Student: The target is SRP19 from Candidatus Lokiarchaeota archaeon: MRKKPGIRIIWPQYFDSERSWKMGRRLPEDIAIPLPTADELMQAAISLGYDAYVNPMVKYPKTWWDPPGCLLIDTMGQKKRKVMEKLVEKVVVIRKQKAKEQAAAKKKKKRKKRK

The starting nanobody, numbered sequentially, is: QVQLQESGGGLVQAGGSLRLSCAASGRTFSDYSTGWFRQAPGKEREFVAAIYAPSSITKYVDSVKGRFTISRDNSKNTVYLEMNSLKPEDTAVYYCGALEPGDIRISRVEEIDYWGQGTQVTVSS

The predicted pose of the binder on its target:
């Protein structure tokens, strides 16, 4: 498969509230998220109905020392900025759900240990 | 080049279960995003479920969520579809499809690079 229109590269750095625009952030700081990962973006994309692929070996050129990885996503004709906004909203939801589950698991373990 | 062979189809009563297998030869399956598709009589082939490579994240069409599970066993170079709570509407020929590594449009039937020959699933009421 050669060139496919509508497939875009989305770097986790675009979403990172802890980096400046100069260092690769592409979303406003107030909707960006700390320490985003390509795997989180993949989970979000699939949950939203997109096809996507994580390339785990590539490095963002501006910050080659960061952990590698990017997302390739079939945008289905949507603008990249719109897709990125949907992705970040979904990552926030996924993070909240995972935090809830971890808290519940901790409470269960703590109650069992007291017995 | 990869060759795909489905197995595990058959006749089952409504509410029953089947497990389909898609065995690959040629290349390691772990690098291929792989999906299950189905074609009922008189209908177009449609997407059912996918397991993405290399992440192994899964996706399902809404009508099978909670009933079907796609999985991959890399040691056997095989992708499975576990089908539970089967309904007559699930009756179809089921196909395994795969994409070249790096391609991403597994849920688009027209984009699939490799097809198996299909296995019949019939669900009686």
């Amino acid at each position: 498969m050669r060139k496919k229109p509508g497939i875009r590269i989305i770097w986790p750095q675009y979403f990172d509230s802890e980096r400046s625009w100069k260092m690769g952030r592409r979303l406003p700081e107030d909707i960006a998220i700390p320490l985003p990962t390509a795997d989180e973006l993949m989970q979000a994309a699939i949950s939203l109905g997109y096809d996507a692929y994580v390339n785990p070996m590539v490095k963002y050129p501006k910050t080659w020392w960061d952990p590698p990885g990017c997302l390739l996503i079939d945008t289905m004709g949507q603008k990249k900025r719109k897709v990125m906004e949907k992705l970040v909203e979904k990552v926030v939801v996924i993070r909240k759900q995972k935090a809830k589950e971890q808290a519940a698991a901790k409470k269960k373990k703590k109650r069992k240990k007291r017995k | 080049q990869v060759q795909l062979q489905e197995s595990g189809g058959g006749l089952v009563q409504a509410g029953g279960s089947l497990r389909l297998s898609c065995a690959a030869s040629g290349r390691t399956f772990s690098d291929y995003s792989t999906g299950w598709f189905r074609q009922a009589p008189g209908k177009e082939r449609e997407f059912v479920a996918a397991i993405y490579a290399p992440s192994s994240i899964t996706k399902y069409v809404d009508s099978v969520k909670g009933r079907f599970t796609i999985s991959r066993d890399n040691s056997k170079n095989t992708v499975y579809l576990e089908m539970n709570s089967l309904k007559p509407e699930d009756t179809a020929v089921y196909y395994c499809g795969a994409l070249e590594p790096g391609d991403i449009r597994i849920s688009r039937v027209e984009e699939i690079d490799y097809w198996g020959q299909g296995t019949q699933v019939t669900v009686s009421s």

Tutor: All structures and outcomes here are predictions, with no measured affinities behind them.

Student: What happens when the binder changes proline 54 to glutamate, serine 55 to glycine, aspartate 103 to glycine and arginine 105 to glutamate?

Tutor: Computed binding goes down sharply, with no reliable pose. Originally, Pro54 rests against target Tyr53, while Arg105 in CDR3 salt-bridges target Asp74, touches Ile7 and hydrogen-bonds to Pro5's backbone. Glutamate might repel Asp74, though combined changes obscure the cause. The starting design remains the reference.

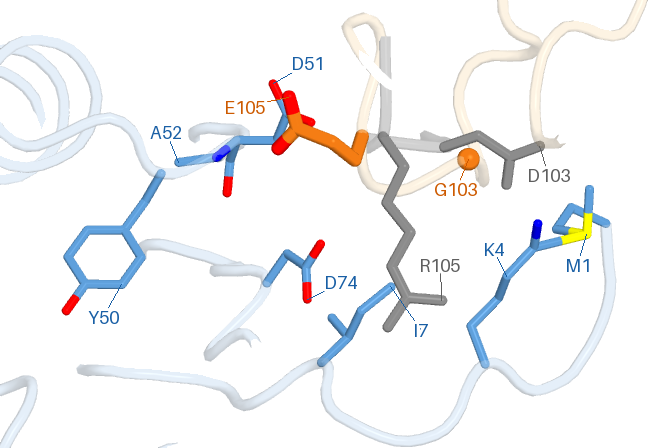
Arginine 105 to glutamate and aspartate 103 to glycine, overlaid on the earlier pose near target Lys4 and Asp74, with old side chains gray, new ones orange and target residues blue. Here and below, any dashes link polar atoms that lie close in one sampled model; a bond that most other predictions lack is treated as absent in the text.

Student: How about tyrosine 52 to asparagine, arginine 105 to glycine and isoleucine 112 to tyrosine?

Tutor: The modelled interface deteriorates badly. Binder Tyr52, in CDR2, lies against the target's helical Met42 and Ile46 and hydrogen-bonds to Asp51. Asparagine probably cannot cover that hydrophobic patch, and glycine cannot replace Arg105's salt bridge. Binder Ile112 has no consistent contact to lose.

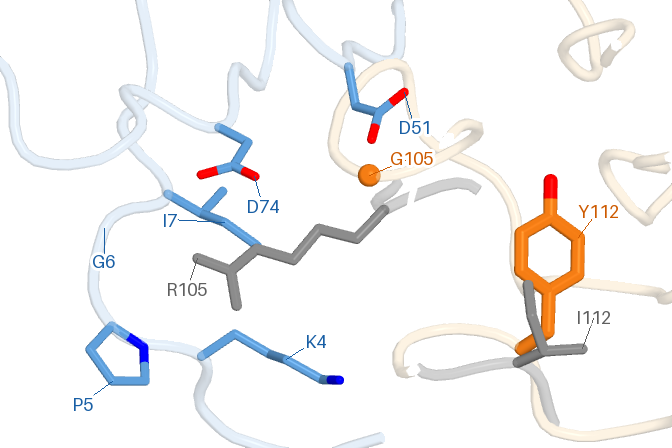
Arginine 105 to glycine and isoleucine 112 to tyrosine, overlaid on the earlier pose, with target Pro5, Ile7 and Asp74.

Student: And serine 33 to asparagine, proline 54 to glycine, isoleucine 57 to proline and aspartate 113 to histidine?

Tutor: This mutant is computed to be favorable and becomes the reference. In CDR1, Asn33 hydrogen-bonds to target Ala52's backbone, where serine made no lasting contact. Gly54 gives up target Tyr53, but binder Ala53 now meets it. Pro57 keeps target Met42 and Ile46 while losing Gln43, and position 113 stays unengaged.

Elsewhere, binder Ile106 gains a backbone hydrogen bond to target Asp51, and binder Lys59 leaves Ile46. The new bonds may explain the gain, but no change is isolated.

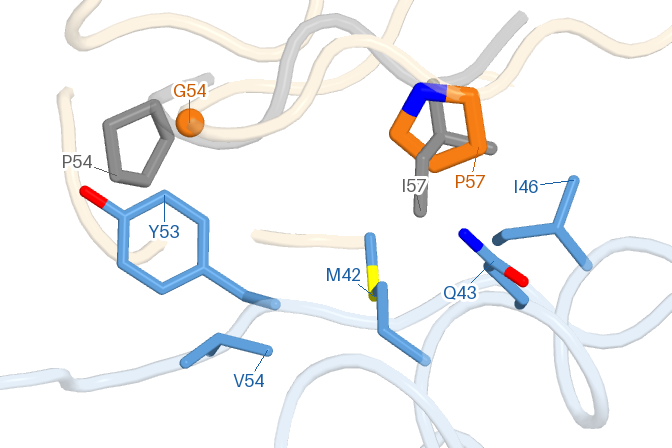
Isoleucine 57 to proline and proline 54 to glycine, with target Met42, Ile46 and Tyr53.

Student: What about tyrosine 52 to histidine, glycine 102 to aspartate and aspartate 103 to serine?

Tutor: They are predicted to diminish binding greatly. Histidine keeps a ring but is smaller and more polar, perhaps suiting target Met42 and Ile46 poorly. Binder Gly102 and Asp103 only graze the target here, so their contacts explain little.

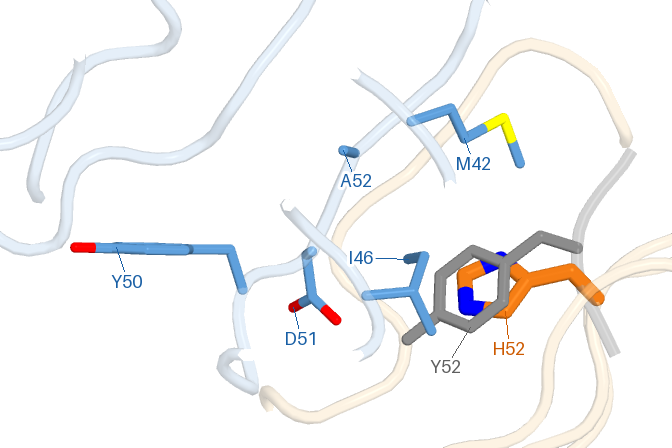
Tyrosine 52 to histidine, with target Met42, Ile46 and Asp51.

Student: Suppose we change tyrosine 52 to isoleucine, serine 107 to arginine and arginine 108 to phenylalanine?

Tutor: Computed binding goes down steeply, leaving no dependable pose. Binder Tyr52 and Ser107 both hydrogen-bond to target Asp51, and Arg108 pairs with target Asp74. Isoleucine lacks tyrosine's hydroxyl, arginine may crowd serine's site, and phenylalanine has no charge.

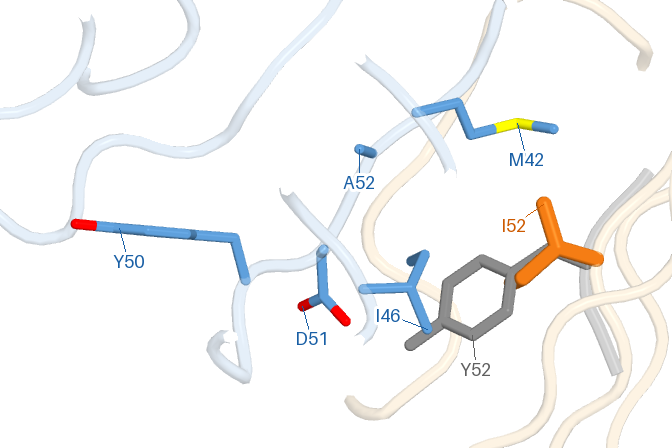
Tyrosine 52 to isoleucine, with target Met42, Ile46 and Asp51.

Student: What comes of aspartate 31 to arginine, asparagine 33 to valine, proline 101 to threonine and arginine 108 to histidine?

Tutor: The combination is computed to be strongly unfavorable. Valine has no amide to bond with target Ala52, which may matter. Binder Asp31 bonds to target Tyr53 through its backbone and Pro101 merely brushes that residue, so their roles are unclear, as is the cost of replacing Arg108.

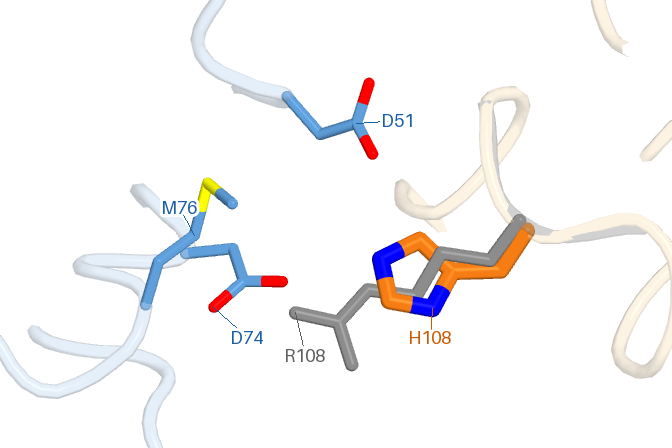
Arginine 108 to histidine, with target Asp51, Asp74 and Met76.

Student: And tyrosine 32 to isoleucine, serine 56 to glycine and arginine 108 to serine?

Tutor: The modelled interface improves, making this the reference. Binder positions 32 and 56 have no stable contact before or after. Ser108 only skims target Asp51, so Arg108's salt bridge to Asp74 appears dispensable. Binder Ile104 gains target Asp51 and leaves Ile73 and Asp74. These contacts do not readily explain the improvement.

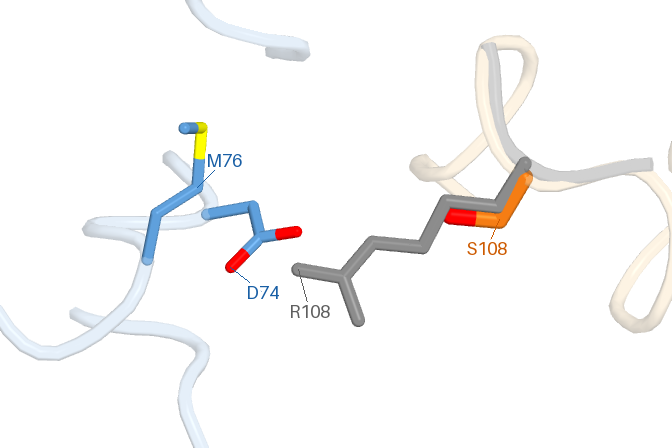
Arginine 108 to serine, with target Asp74 and Met76.

Student: How do asparagine 33 to glycine, lysine 59 to leucine, isoleucine 104 to asparagine and arginine 105 to tyrosine fare?

Tutor: Predicted binding drops drastically. Binder Lys59 salt-bridges target Asp51 and hydrogen-bonds to Gly49's backbone, neither of which leucine's side chain can do. Binder Ile104 nestles against target Ile7, Ala52 and Leu72, a hydrophobic surface that probably suits asparagine poorly. Asn33's amide and Arg105's charge also disappear.

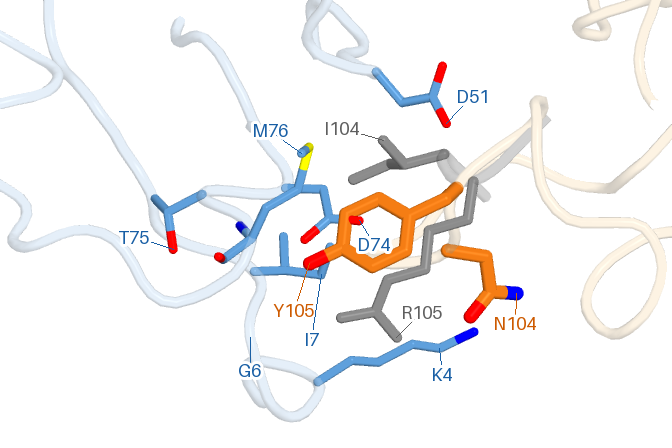
Arginine 105 to tyrosine and isoleucine 104 to asparagine, overlaid on the earlier pose near target Ile7, Asp51 and Asp74.

Student: What about asparagine 33 to glutamine, proline 57 to tryptophan, aspartate 103 to serine and serine 107 to glycine?

Tutor: The modelled interface deteriorates severely. In this reference, binder Asp103 salt-bridges target Lys4; serine removes that charge, and Gly107 lacks the hydroxyl for target Asp51. Glutamine may overshoot target Ala52, and tryptophan may be too bulky beside Met42 and Ile46.

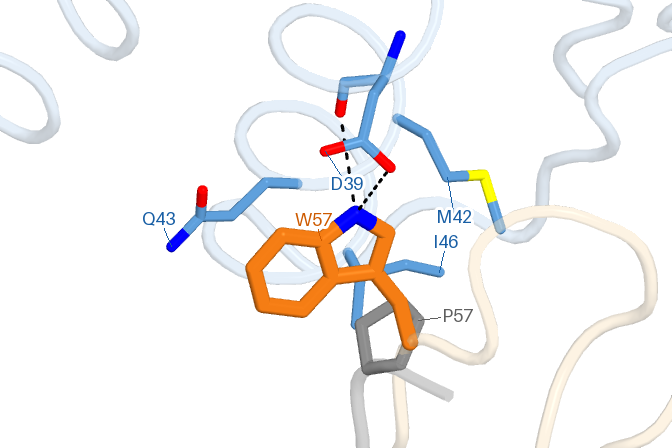
Proline 57 to tryptophan, with target Met42, Gln43 and Ile46.

Student: And isoleucine 104 to histidine, arginine 105 to serine and serine 107 to tyrosine?

Tutor: Together they are predicted to diminish binding heavily, and no convincing pose emerges. This CDR3 stretch normally engages target Ile7, Asp74 and Asp51. A more polar residue at 104, no charge at 105 or bulk at 107 could each disrupt it.

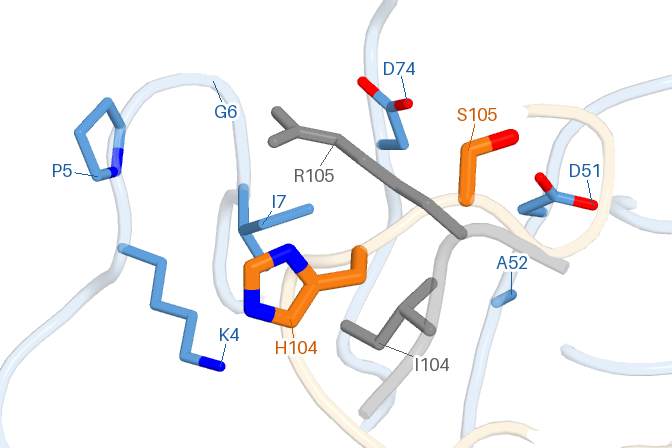
Isoleucine 104 to histidine and arginine 105 to serine, overlaid on the earlier pose near target Ile7, Ala52 and Asp74.

Student: What if we change aspartate 31 to asparagine, tyrosine 52 to phenylalanine, serine 55 to asparagine and glycine 102 to leucine?

Tutor: Computed binding goes down a long way. Phenylalanine keeps the ring but lacks the hydroxyl for target Asp51. In this reference, binder Ser55 hydrogen-bonds to target Asp39, while Asp31 and Gly102 use their backbones to bond with Tyr53. Leucine might obstruct that close approach.

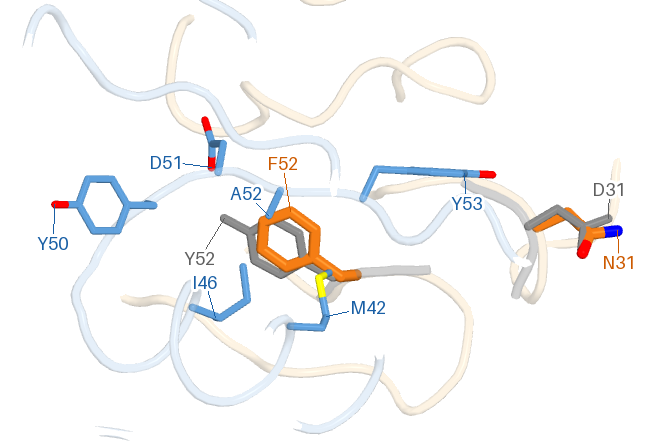
Tyrosine 52 to phenylalanine and aspartate 31 to asparagine, overlaid on the earlier pose near target Met42, Asp51 and Tyr53.

Student: How about asparagine 33 to arginine, alanine 53 to arginine and aspartate 103 to arginine?

Tutor: This mutant is computed to be highly unfavorable. Binder Asn33 and Ala53 sit against the target strand at Ala52 and Tyr53, where long side chains may not fit. Arg103 would bring a like charge toward target Lys4.

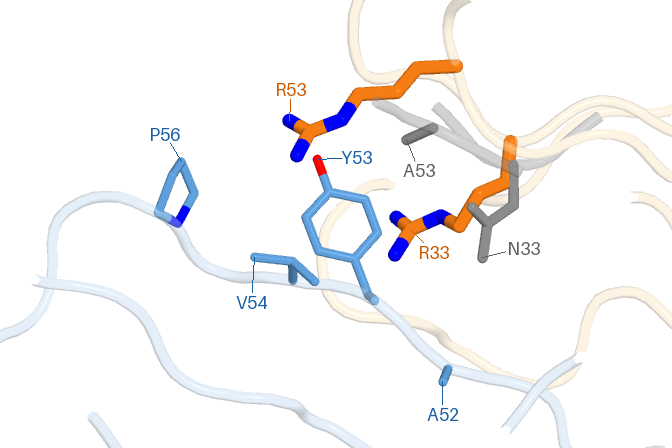
Alanine 53 to arginine and asparagine 33 to arginine, overlaid on the earlier pose near target Ala52 and Tyr53.

Student: And asparagine 33 to glutamate, lysine 59 to histidine, arginine 105 to proline and isoleucine 106 to valine?

Tutor: A large deterioration follows in the modelled interface. The binder's salt bridges to target Asp51 and Asp74 are probably lost, and glutamate cannot donate a hydrogen bond as Asn33 can. Valine could in principle keep Ile106's backbone bond to Asp51.

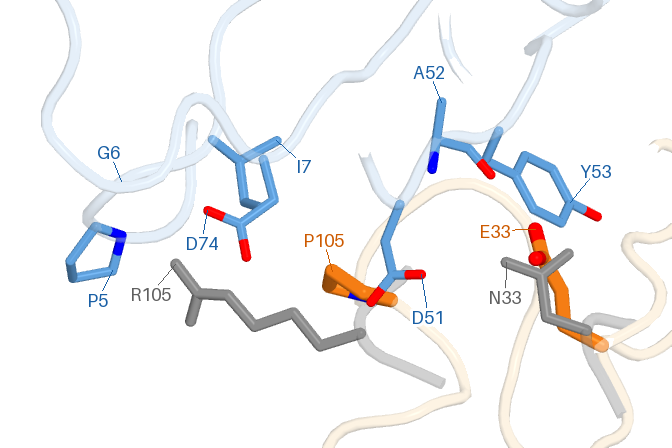
Arginine 105 to proline and asparagine 33 to glutamate, overlaid on the earlier pose near target Pro5, Ala52 and Asp74.

Student: What about tyrosine 52 to phenylalanine, glycine 102 to valine and isoleucine 104 to proline?

Tutor: Predicted binding falls markedly. The hydroxyl facing target Asp51 goes again, valine may crowd target Tyr53, and proline could bend CDR3 away from target Ile7 and Leu72.

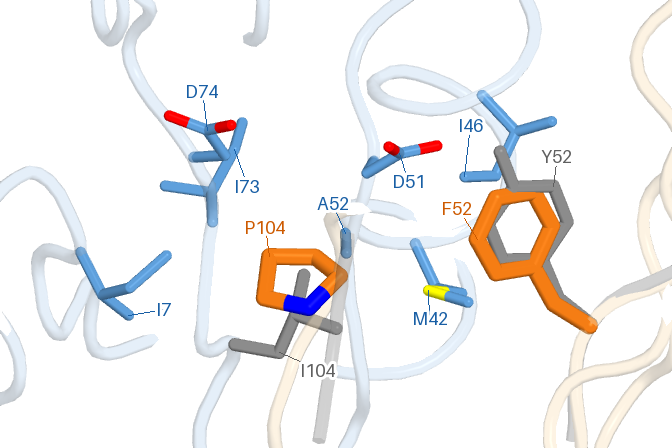
Isoleucine 104 to proline and tyrosine 52 to phenylalanine, overlaid on the earlier pose near target Ile7, Ile46 and Asp51.

Student: And serine 55 to aspartate, isoleucine 104 to threonine, arginine 105 to tyrosine and serine 107 to glycine?

Tutor: These are computed to be very unfavorable. Binder Asp55 might repel target Asp39, and threonine offers less hydrophobic surface to target Leu72. The charge facing Asp74 and serine's hydroxyl facing Asp51 also vanish.

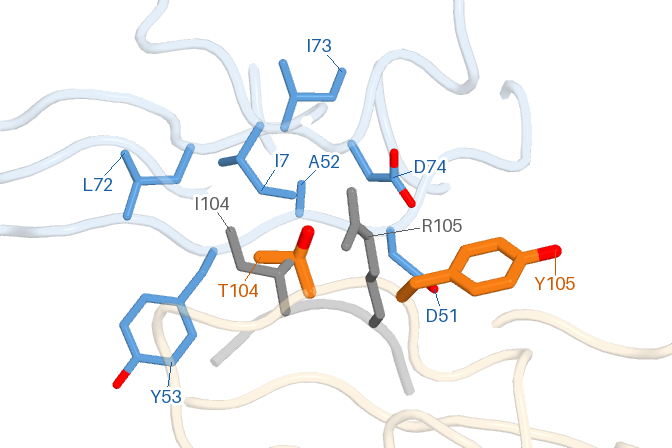
Arginine 105 to tyrosine and isoleucine 104 to threonine, overlaid on the earlier pose near target Ile7, Leu72 and Asp74.

Student: What happens with aspartate 31 to tyrosine, threonine 58 to serine, glycine 102 to alanine and isoleucine 106 to valine?

Tutor: Computed binding goes down substantially, without a trustworthy pose. Binder Thr58 hardly reaches target Ile46, and the others bond to target Tyr53 or Asp51 through their backbones. Altered loop shape is possible, but the contacts leave the cause open.

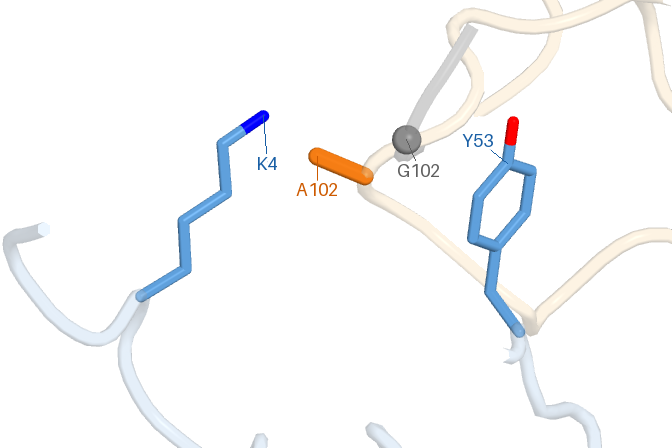
Glycine 102 to alanine, with target Lys4 and Tyr53.

Student: Which design is best overall?

Tutor: The one combining the third and seventh mutants' changes, predicted to bind far better than the start: QVQLQESGGGLVQAGGSLRLSCAASGRTFSDINTGWFRQAPGKEREFVAAIYAGSGPTKYVDSVKGRFTISRDNSKNTVYLEMNSLKPEDTAVYYCGALEPGDIRISSVEEIHYWGQGTQVTVSS

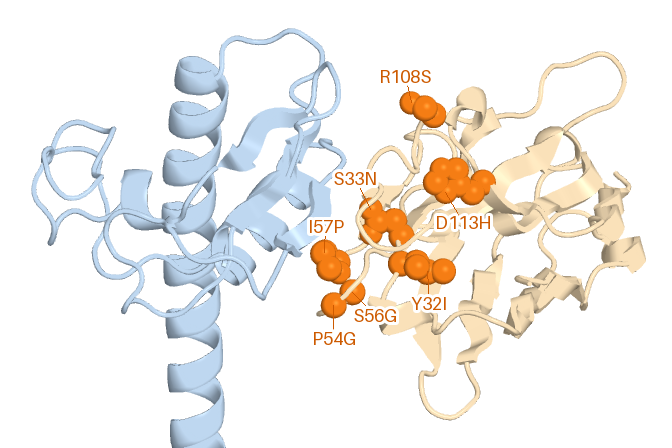
The final complex, target pale blue and binder pale orange, with side chains differing from the start as orange spheres.

Student: What does this target want from a binder?

Tutor: The predictions favor surrounding target Asp51 with binder Tyr52's hydroxyl, Lys59's charge, a small polar Ser107 and Ile106's backbone. They favor Tyr52's ring and a compact Pro57 against target Met42 and Ile46, and hydrophobic Ile104 against target Ile7 and Leu72.

Around these, binder Arg105 pairs with target Asp74, Asp103 with Lys4, and Ser55 with Asp39. The target strand at Ala52 and Tyr53 appears to suit binder Asn33's amide, small Ala53 and Gly102, and Asp31's backbone.

The predictions argue against crowding that strand, putting polar residues at binder position 104 or removing Arg105's charge, whereas Arg108 can go. Because every mutant combines changes, these individual preferences remain inferences.